# A nanobody against the chaperone SpaK

The surface covered by this nanobody lay on SpaK, a type III secretion system chaperone from Burkholderiaceae. It was mostly helical, with hydrophobic side chains set among glutamates and a short loop along one side.

Target sequence: MNVDVVTLVKESLDKMGCGSAIAGELDVHSPICIDFNAMPSMYVEAEGDKVTLWATLDYAGNAQLSRAASDLLEFMLPRGSEIFVCRRPLLSLVDDSLVLHARVEDDFLADADTFMKALEAFYEDLCGVFEILER

Starting nanobody: EVQLVESGGGLVQPGGSLRLSCAASGFTLSDYYNSWVRQAPGKGLEWIGRISVFGLTYYNPSLKSLVTISRDNSKNTLYLQMNSLRAEDTATYYCATSRTGTRDPGRLDYWGQGTTVTVSS

Folding the sequences together gives this model.
Amino acid sequence: MNVDVVTLVKESLDKMGCGSAIAGELDVHSPICIDFNAMPSMYVEAEGDKVTLWATLDYAGNAQLSRAASDLLEFMLPRGSEIFVCRRPLLSLVDDSLVLHARVEDDFLADADTFMKALEAFYEDLCGVFEILER
Amino acid sequence: EVQLVESGGGLVQPGGSLRLSCAASGFTLSDYYNSWVRQAPGKGLEWIGRISVFGLTYYNPSLKSLVTISRDNSKNTLYLQMNSLRAEDTATYYCATSRTGTRDPGRLDYWGQGTTVTVSS
């Protein structure tokens, strides 16, 4: 069963008064981009019935990661929720960029109210990782 | 120039209610997490709760039944509604912002001047 991610995102953001944050044209075949004034953009991508949230963070090399590693671990280890598959987002190095990404559990794709919680949970984790990497 | 200005404090009788306001200028409140914090005379800072960029609220569990946080984005103003006030709620109340979700007052980035609430017969 395919998820109507365009409707889900639009309804979620409209409930929060953030509908204008969506960048560009909405297209079921492309990731949906949500822009923020103070944080990196968040992307919502559907592949069949699976929905992934992700964001790209600047990668300044191994020295940056070495400085941030202890704080990132302390931030990430106690975090977890039923919202994400495997309970929390993953931080991956992809083509010289850091990517924070998470697959949303099916129960949080049911309607705008539940998906809004997924957007906020990912945003909160993004803010924490972003702040730590800026240190 | 960035400002947070609290208002609405004053003297209230036990059992009473009060609504505090925090007006922001020079920046948009809804771009950040917004928190209320209080400090009773001679005590440390106590985090009351916060509202996220998405409008979801989180509260100190010990205060959850007594307070409600809201934000009016069109007025760029944060509110704290307090009910069933007791003498131990006497404090200076501050609004503050942060780039991250936090319950630690020491990690809040920008603060208002505070407004004083006195609960007394």

Each variant was made from the best design so far, the incumbent, and compared with it. All structures and outcomes were computed, with each effect judged from a predicted interface and none measured. Residues are numbered sequentially along each chain, without an antibody numbering scheme.

## Around the target's Glu120, Tyr123 and Glu124

The first variant was Tyr33→His/Val53→Ile/Arg103→Asp. The binder's Tyr33 in CDR1 and Val53 in CDR2 both rested against target Tyr123, while Arg103 in CDR3 had no lasting partner. Predicted binding was about the same, and the starting design stayed. His33 and Ile53 both kept the Tyr123 contact, the former adding a hydrogen bond to target Glu124 and the latter reaching target Phe36, without net benefit.

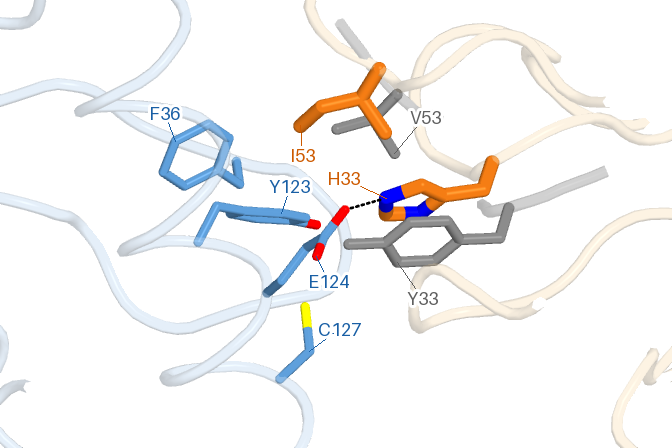
Tyr33→His/Val53→Ile near target Phe36, Tyr123 and Glu124, with old side chains gray, new ones orange and target residues blue. Here and below, any dashes link polar atoms that lie close in one sampled model; only those that persist from model to model count as bonds in the text.

Val53→Trp/Arg99→Tyr/Gly101→Asn changed the same valine and two CDR3 residues. Arg99 had lain against target Met39 and formed a salt bridge with Glu134, and Gly101 had grazed target Glu124. This variant was predicted to bind far worse and could not be placed reliably. An oversized tryptophan or the lost salt bridge may have been responsible, but the edits were not separated.

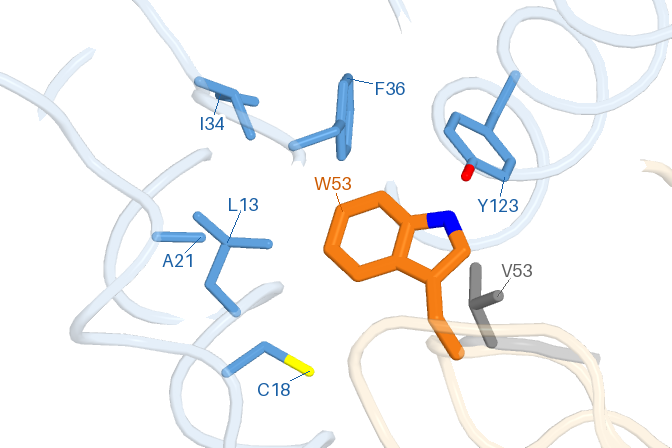
Val53→Trp among target residues including Ile34, Phe36 and Tyr123.

In Asp31→Ser/Ser52→Asp/Val53→Tyr, the valine was replaced along with two hydrogen-bonding residues: Asp31, the partner of target Asn37, and Ser52, the partner of target Glu120. The prediction was for much worse binding, with no dependable arrangement of the complex. Repulsion between the new aspartate and Glu120 was one plausible cause, and bulk at position 53 another.

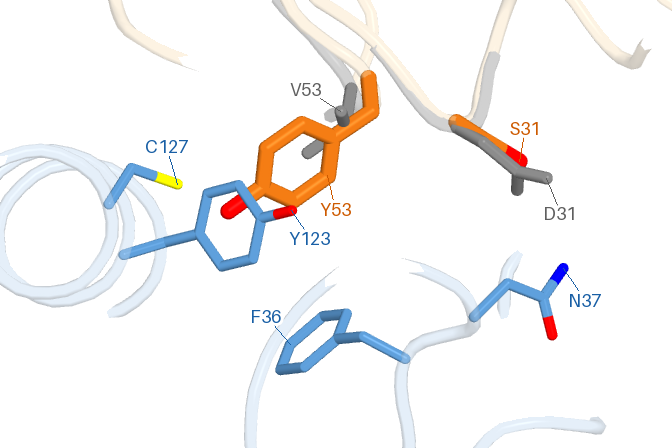
Asp31→Ser/Val53→Tyr laid onto the incumbent's pose, beside target Phe36, Asn37 and Tyr123.

Ser52→Tyr altered only the serine bonded to target Glu120. That was enough to make predicted binding far worse, and the nanobody's position became uncertain. Tyrosine also carries a hydroxyl, but at the end of a large ring, which probably could not fit where serine made its short-range bond.

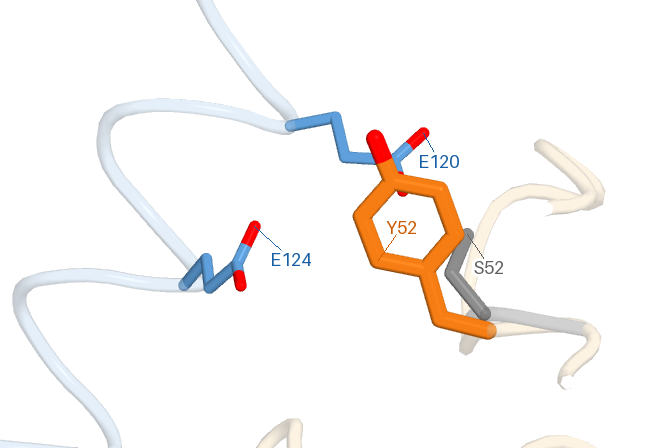
Ser52→Tyr superposed on the incumbent's pose, near target Glu120 and Glu124.

Next came Tyr33→Gly/Arg50→Tyr/Gly101→Thr. Tyr33 had touched target Tyr123, and Arg50 in CDR2 had formed a salt bridge with target Glu124, the residue that Gly101 brushed. The variant was predicted to bind much worse. No trustworthy complex emerged. Removing a positive charge from beside an acidic helix was a likely cost, though either accompanying edit could have contributed.

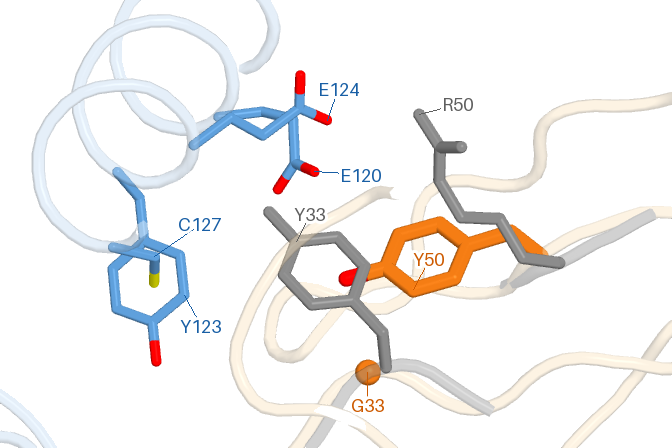
Tyr33→Gly/Arg50→Tyr opposite target Glu120, Tyr123 and Glu124.

## The hydrophobic patch and the neighbouring loop

Phe54→Leu replaced a CDR2 ring that sat among the target's Met16, Phe36, Leu119, Glu120 and Tyr123. Modelled binding became far worse, and the nanobody had no well-defined placement. Leucine is hydrophobic too, so the patch seemed to require the size and flat shape of phenylalanine as well.

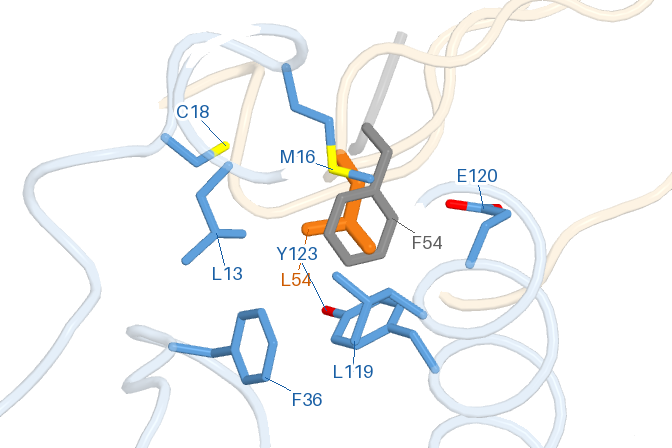
Phe54→Leu amid target residues including Met16, Phe36, Leu119 and Tyr123.

Asp31→Asn exchanged a carboxylate for an amide in the CDR1 residue that touched and hydrogen-bonded to target Asn37. The variant was predicted to bind far worse, with no reliable pose. Asparagine can also form hydrogen bonds, so the contacts did not explain a loss this large.

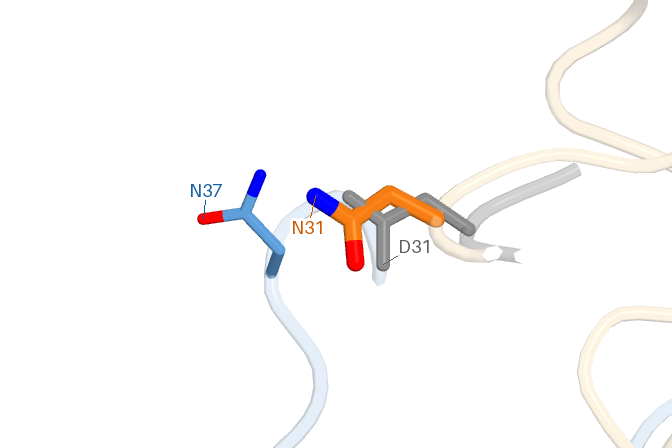
Asp31→Asn next to target Asn37.

Val53→Ile, now made alone, added a methyl group to the side chain lying on target Tyr123. It left predicted binding essentially unchanged and was not kept. Ile53 again reached target Phe36, while binder Tyr33 gained a hydrogen bond to target Glu120 and binder Phe54 met target Leu13. There appeared to be room for a little growth here, but extra contacts did not in themselves make a better design.

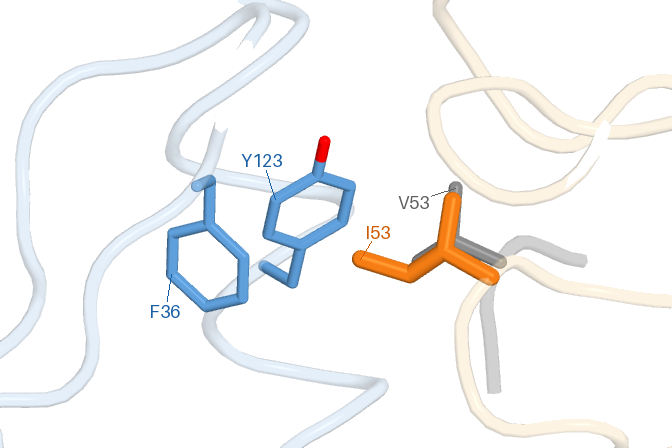
Val53→Ile with target Phe36 and Tyr123.

## The target's C-terminus

Arg107→Ala shortened a CDR3 side chain whose positive charge had lain close to that of target Arg135. This variant was predicted to bind better and became the incumbent. Ala107 made no persistent contact, but elsewhere binder Phe54 reached target Leu13, and binder Leu56 settled against target Met16 and Met116. Relief of charge repulsion was the likely reason, perhaps allowing CDR2 to sit more closely.

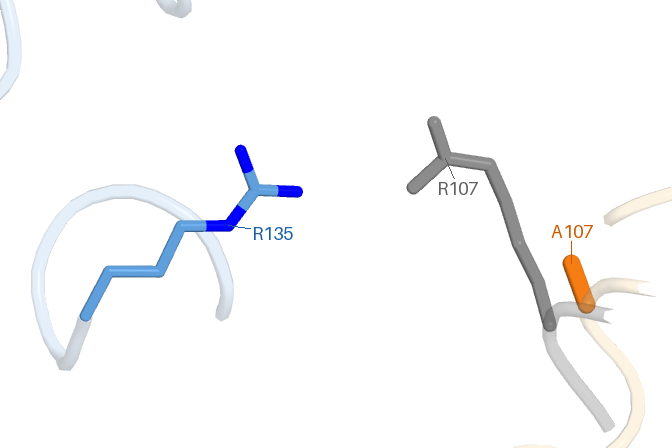
Arg107→Ala and target Arg135.

## CDR2 against the target's Met16 and Met116

With Ala107 in place, Phe54→Tyr added a hydroxyl to the ring surrounded by target Leu13, Met16, Phe36, Leu119, Glu120 and Tyr123. Far worse binding was predicted, and the complex could not be modelled with confidence. The hydroxyl may have been crowded or buried without a partner. Taken with the leucine result, this suggested a site closely matched to phenylalanine.

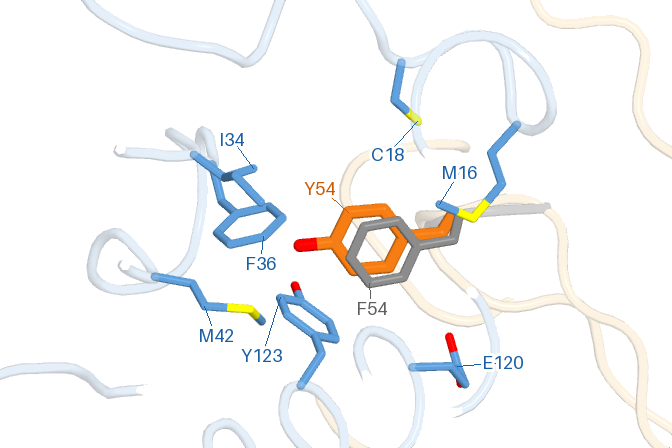
Phe54→Tyr laid onto the incumbent's pose, near target Met16, Cys18, Phe36 and Tyr123.

Tyr33→Ser/Leu56→Phe/Thr100→Ser involved all three CDRs. In the incumbent, Tyr33 touched target Tyr123 and hydrogen-bonded to Glu120, Leu56 lay on target Met16, Met116 and Glu120, and Thr100 met target Cys127 and Glu131. The combination was predicted to bind far better, and all three edits were carried forward.

Phe56 kept the leucine's contacts and extended to target Lys117. Ser100 kept the threonine's and added a hydrogen bond to Glu131. Ser33 no longer engaged the target steadily, but binder Tyr58 now bonded to Glu120. Binder Phe54 traded target Leu13 for Cys18, and binder Arg99 gained target Phe130. Broader hydrophobic cover and rearranged hydrogen bonds could both have helped, so no single edit could be credited.

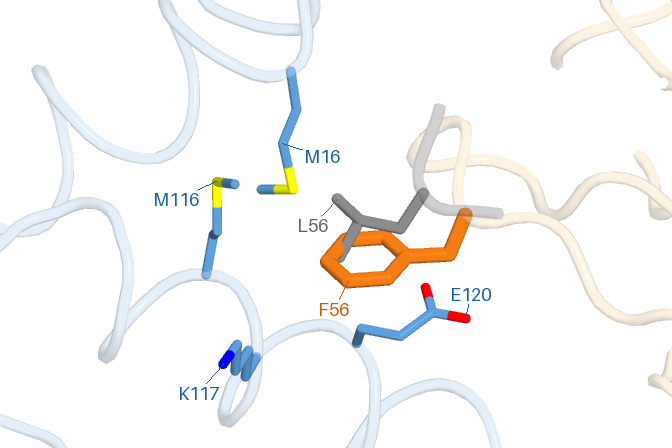
Leu56→Phe against target Met16, Met116, Lys117 and Glu120.

Phe56→Thr then put a small polar residue where the ring had covered target Met16, Met116, Lys117 and Glu120. Relative to the new incumbent, it was predicted to bind much worse. Thr56 hydrogen-bonded to Glu120, and the backbone of binder Gly101 bonded to target Glu124, but these bonds apparently could not replace the lost nonpolar packing.

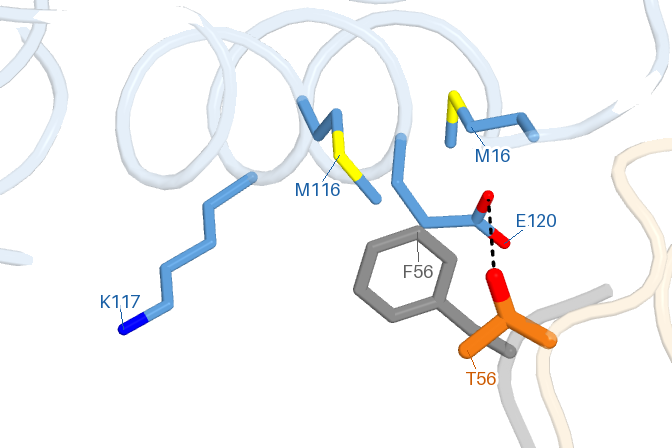
Phe56→Thr facing target Met16, Met116, Lys117 and Glu120.

Phe54→Leu/Phe56→Thr/Arg99→Gly removed both rings from the patch around target Met16, together with the arginine that touched target Ala38, Met39 and Phe130 and paired with Glu134. Computed binding was far worse, and no credible pose was found. Each phenylalanine edit had already been costly alone, so the arginine's share remained unknown.

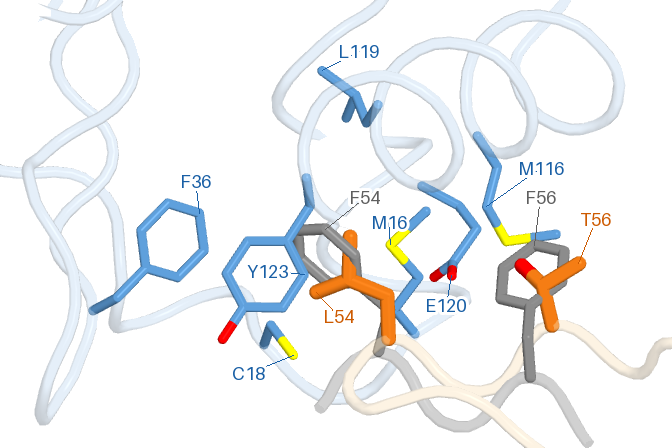
Phe54→Leu/Phe56→Thr with target residues including Met16, Phe36, Met116 and Tyr123.

## CDR1 at the target's Asn37

Asp31→Gly deleted the side chain that leaned on target Asn37 and hydrogen-bonded to it. The variant was predicted to bind worse and was set aside. Gly31 only skimmed target Asn37 and Ala38, and binder Arg99 lost contact with target Met39, suggesting a looser hold on that loop.

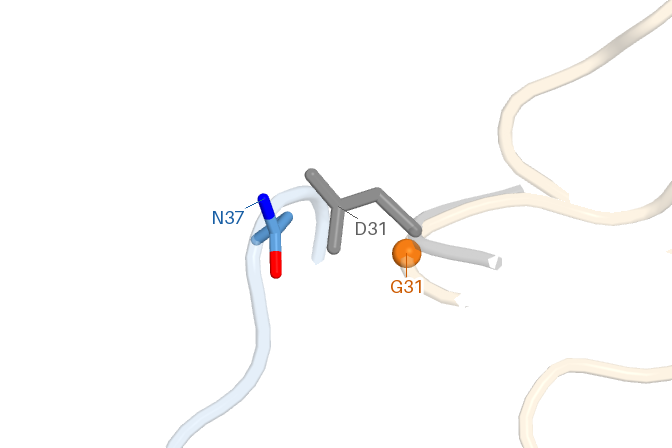
Asp31→Gly beside target Asn37.

Asp31→Leu gave the same partner of target Asn37 a branched nonpolar side chain. Here predicted binding was far worse, leaving the nanobody without a convincing placement. Leucine's side chain cannot form the hydrogen bond. Since asparagine had also been very costly, though in an earlier incumbent, a mismatched side chain may have been harder to accommodate than none.

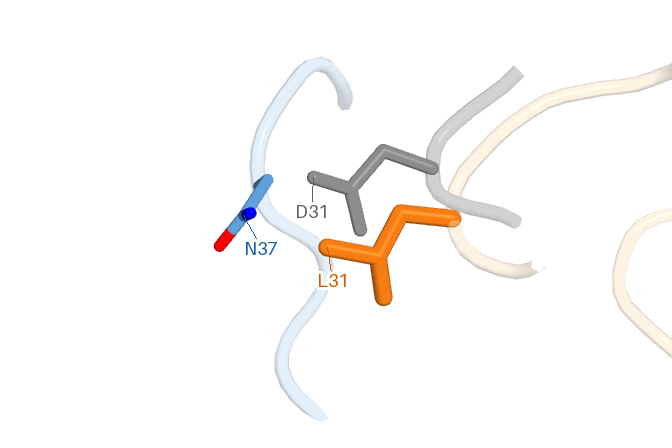
Asp31→Leu alongside target Asn37.

## The interface as a whole

The best design overall carried Tyr33→Ser/Leu56→Phe/Thr100→Ser/Arg107→Ala. It was predicted to bind far better than the starting nanobody, through a confidently modelled interface.

Final nanobody: EVQLVESGGGLVQPGGSLRLSCAASGFTLSDYSNSWVRQAPGKGLEWIGRISVFGFTYYNPSLKSLVTISRDNSKNTLYLQMNSLRAEDTATYYCATSRSGTRDPGALDYWGQGTTVTVSS

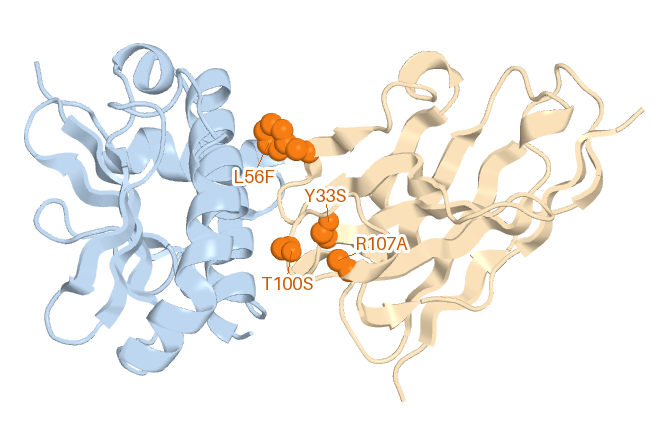
The final complex, with SpaK pale blue, the nanobody pale orange and side chains that differ from the start as orange spheres.

The predictions favored a binder that covered SpaK's hydrophobic patch with phenylalanines at positions 54 and 56. Position 54 accepted neither leucine nor tyrosine, and position 56 fared poorly with the small, polar threonine. Around this core they favored Asp31 against target Asn37 and a compact Ser52 against target Glu120, with either valine or isoleucine at binder position 53.

Other preferences rested only on combined edits. Serines at binder positions 33 and 100 accompanied the largest predicted gain. Variants that put a large aromatic at 53, or removed the salt bridge from Arg50 to target Glu124 or from Arg99 to target Glu134, all fared badly. On balance, the predictions favored keeping positive charge opposite those glutamates, avoiding it at position 107 near target Arg135, and not trading hydrophobic cover for extra hydrogen bonds.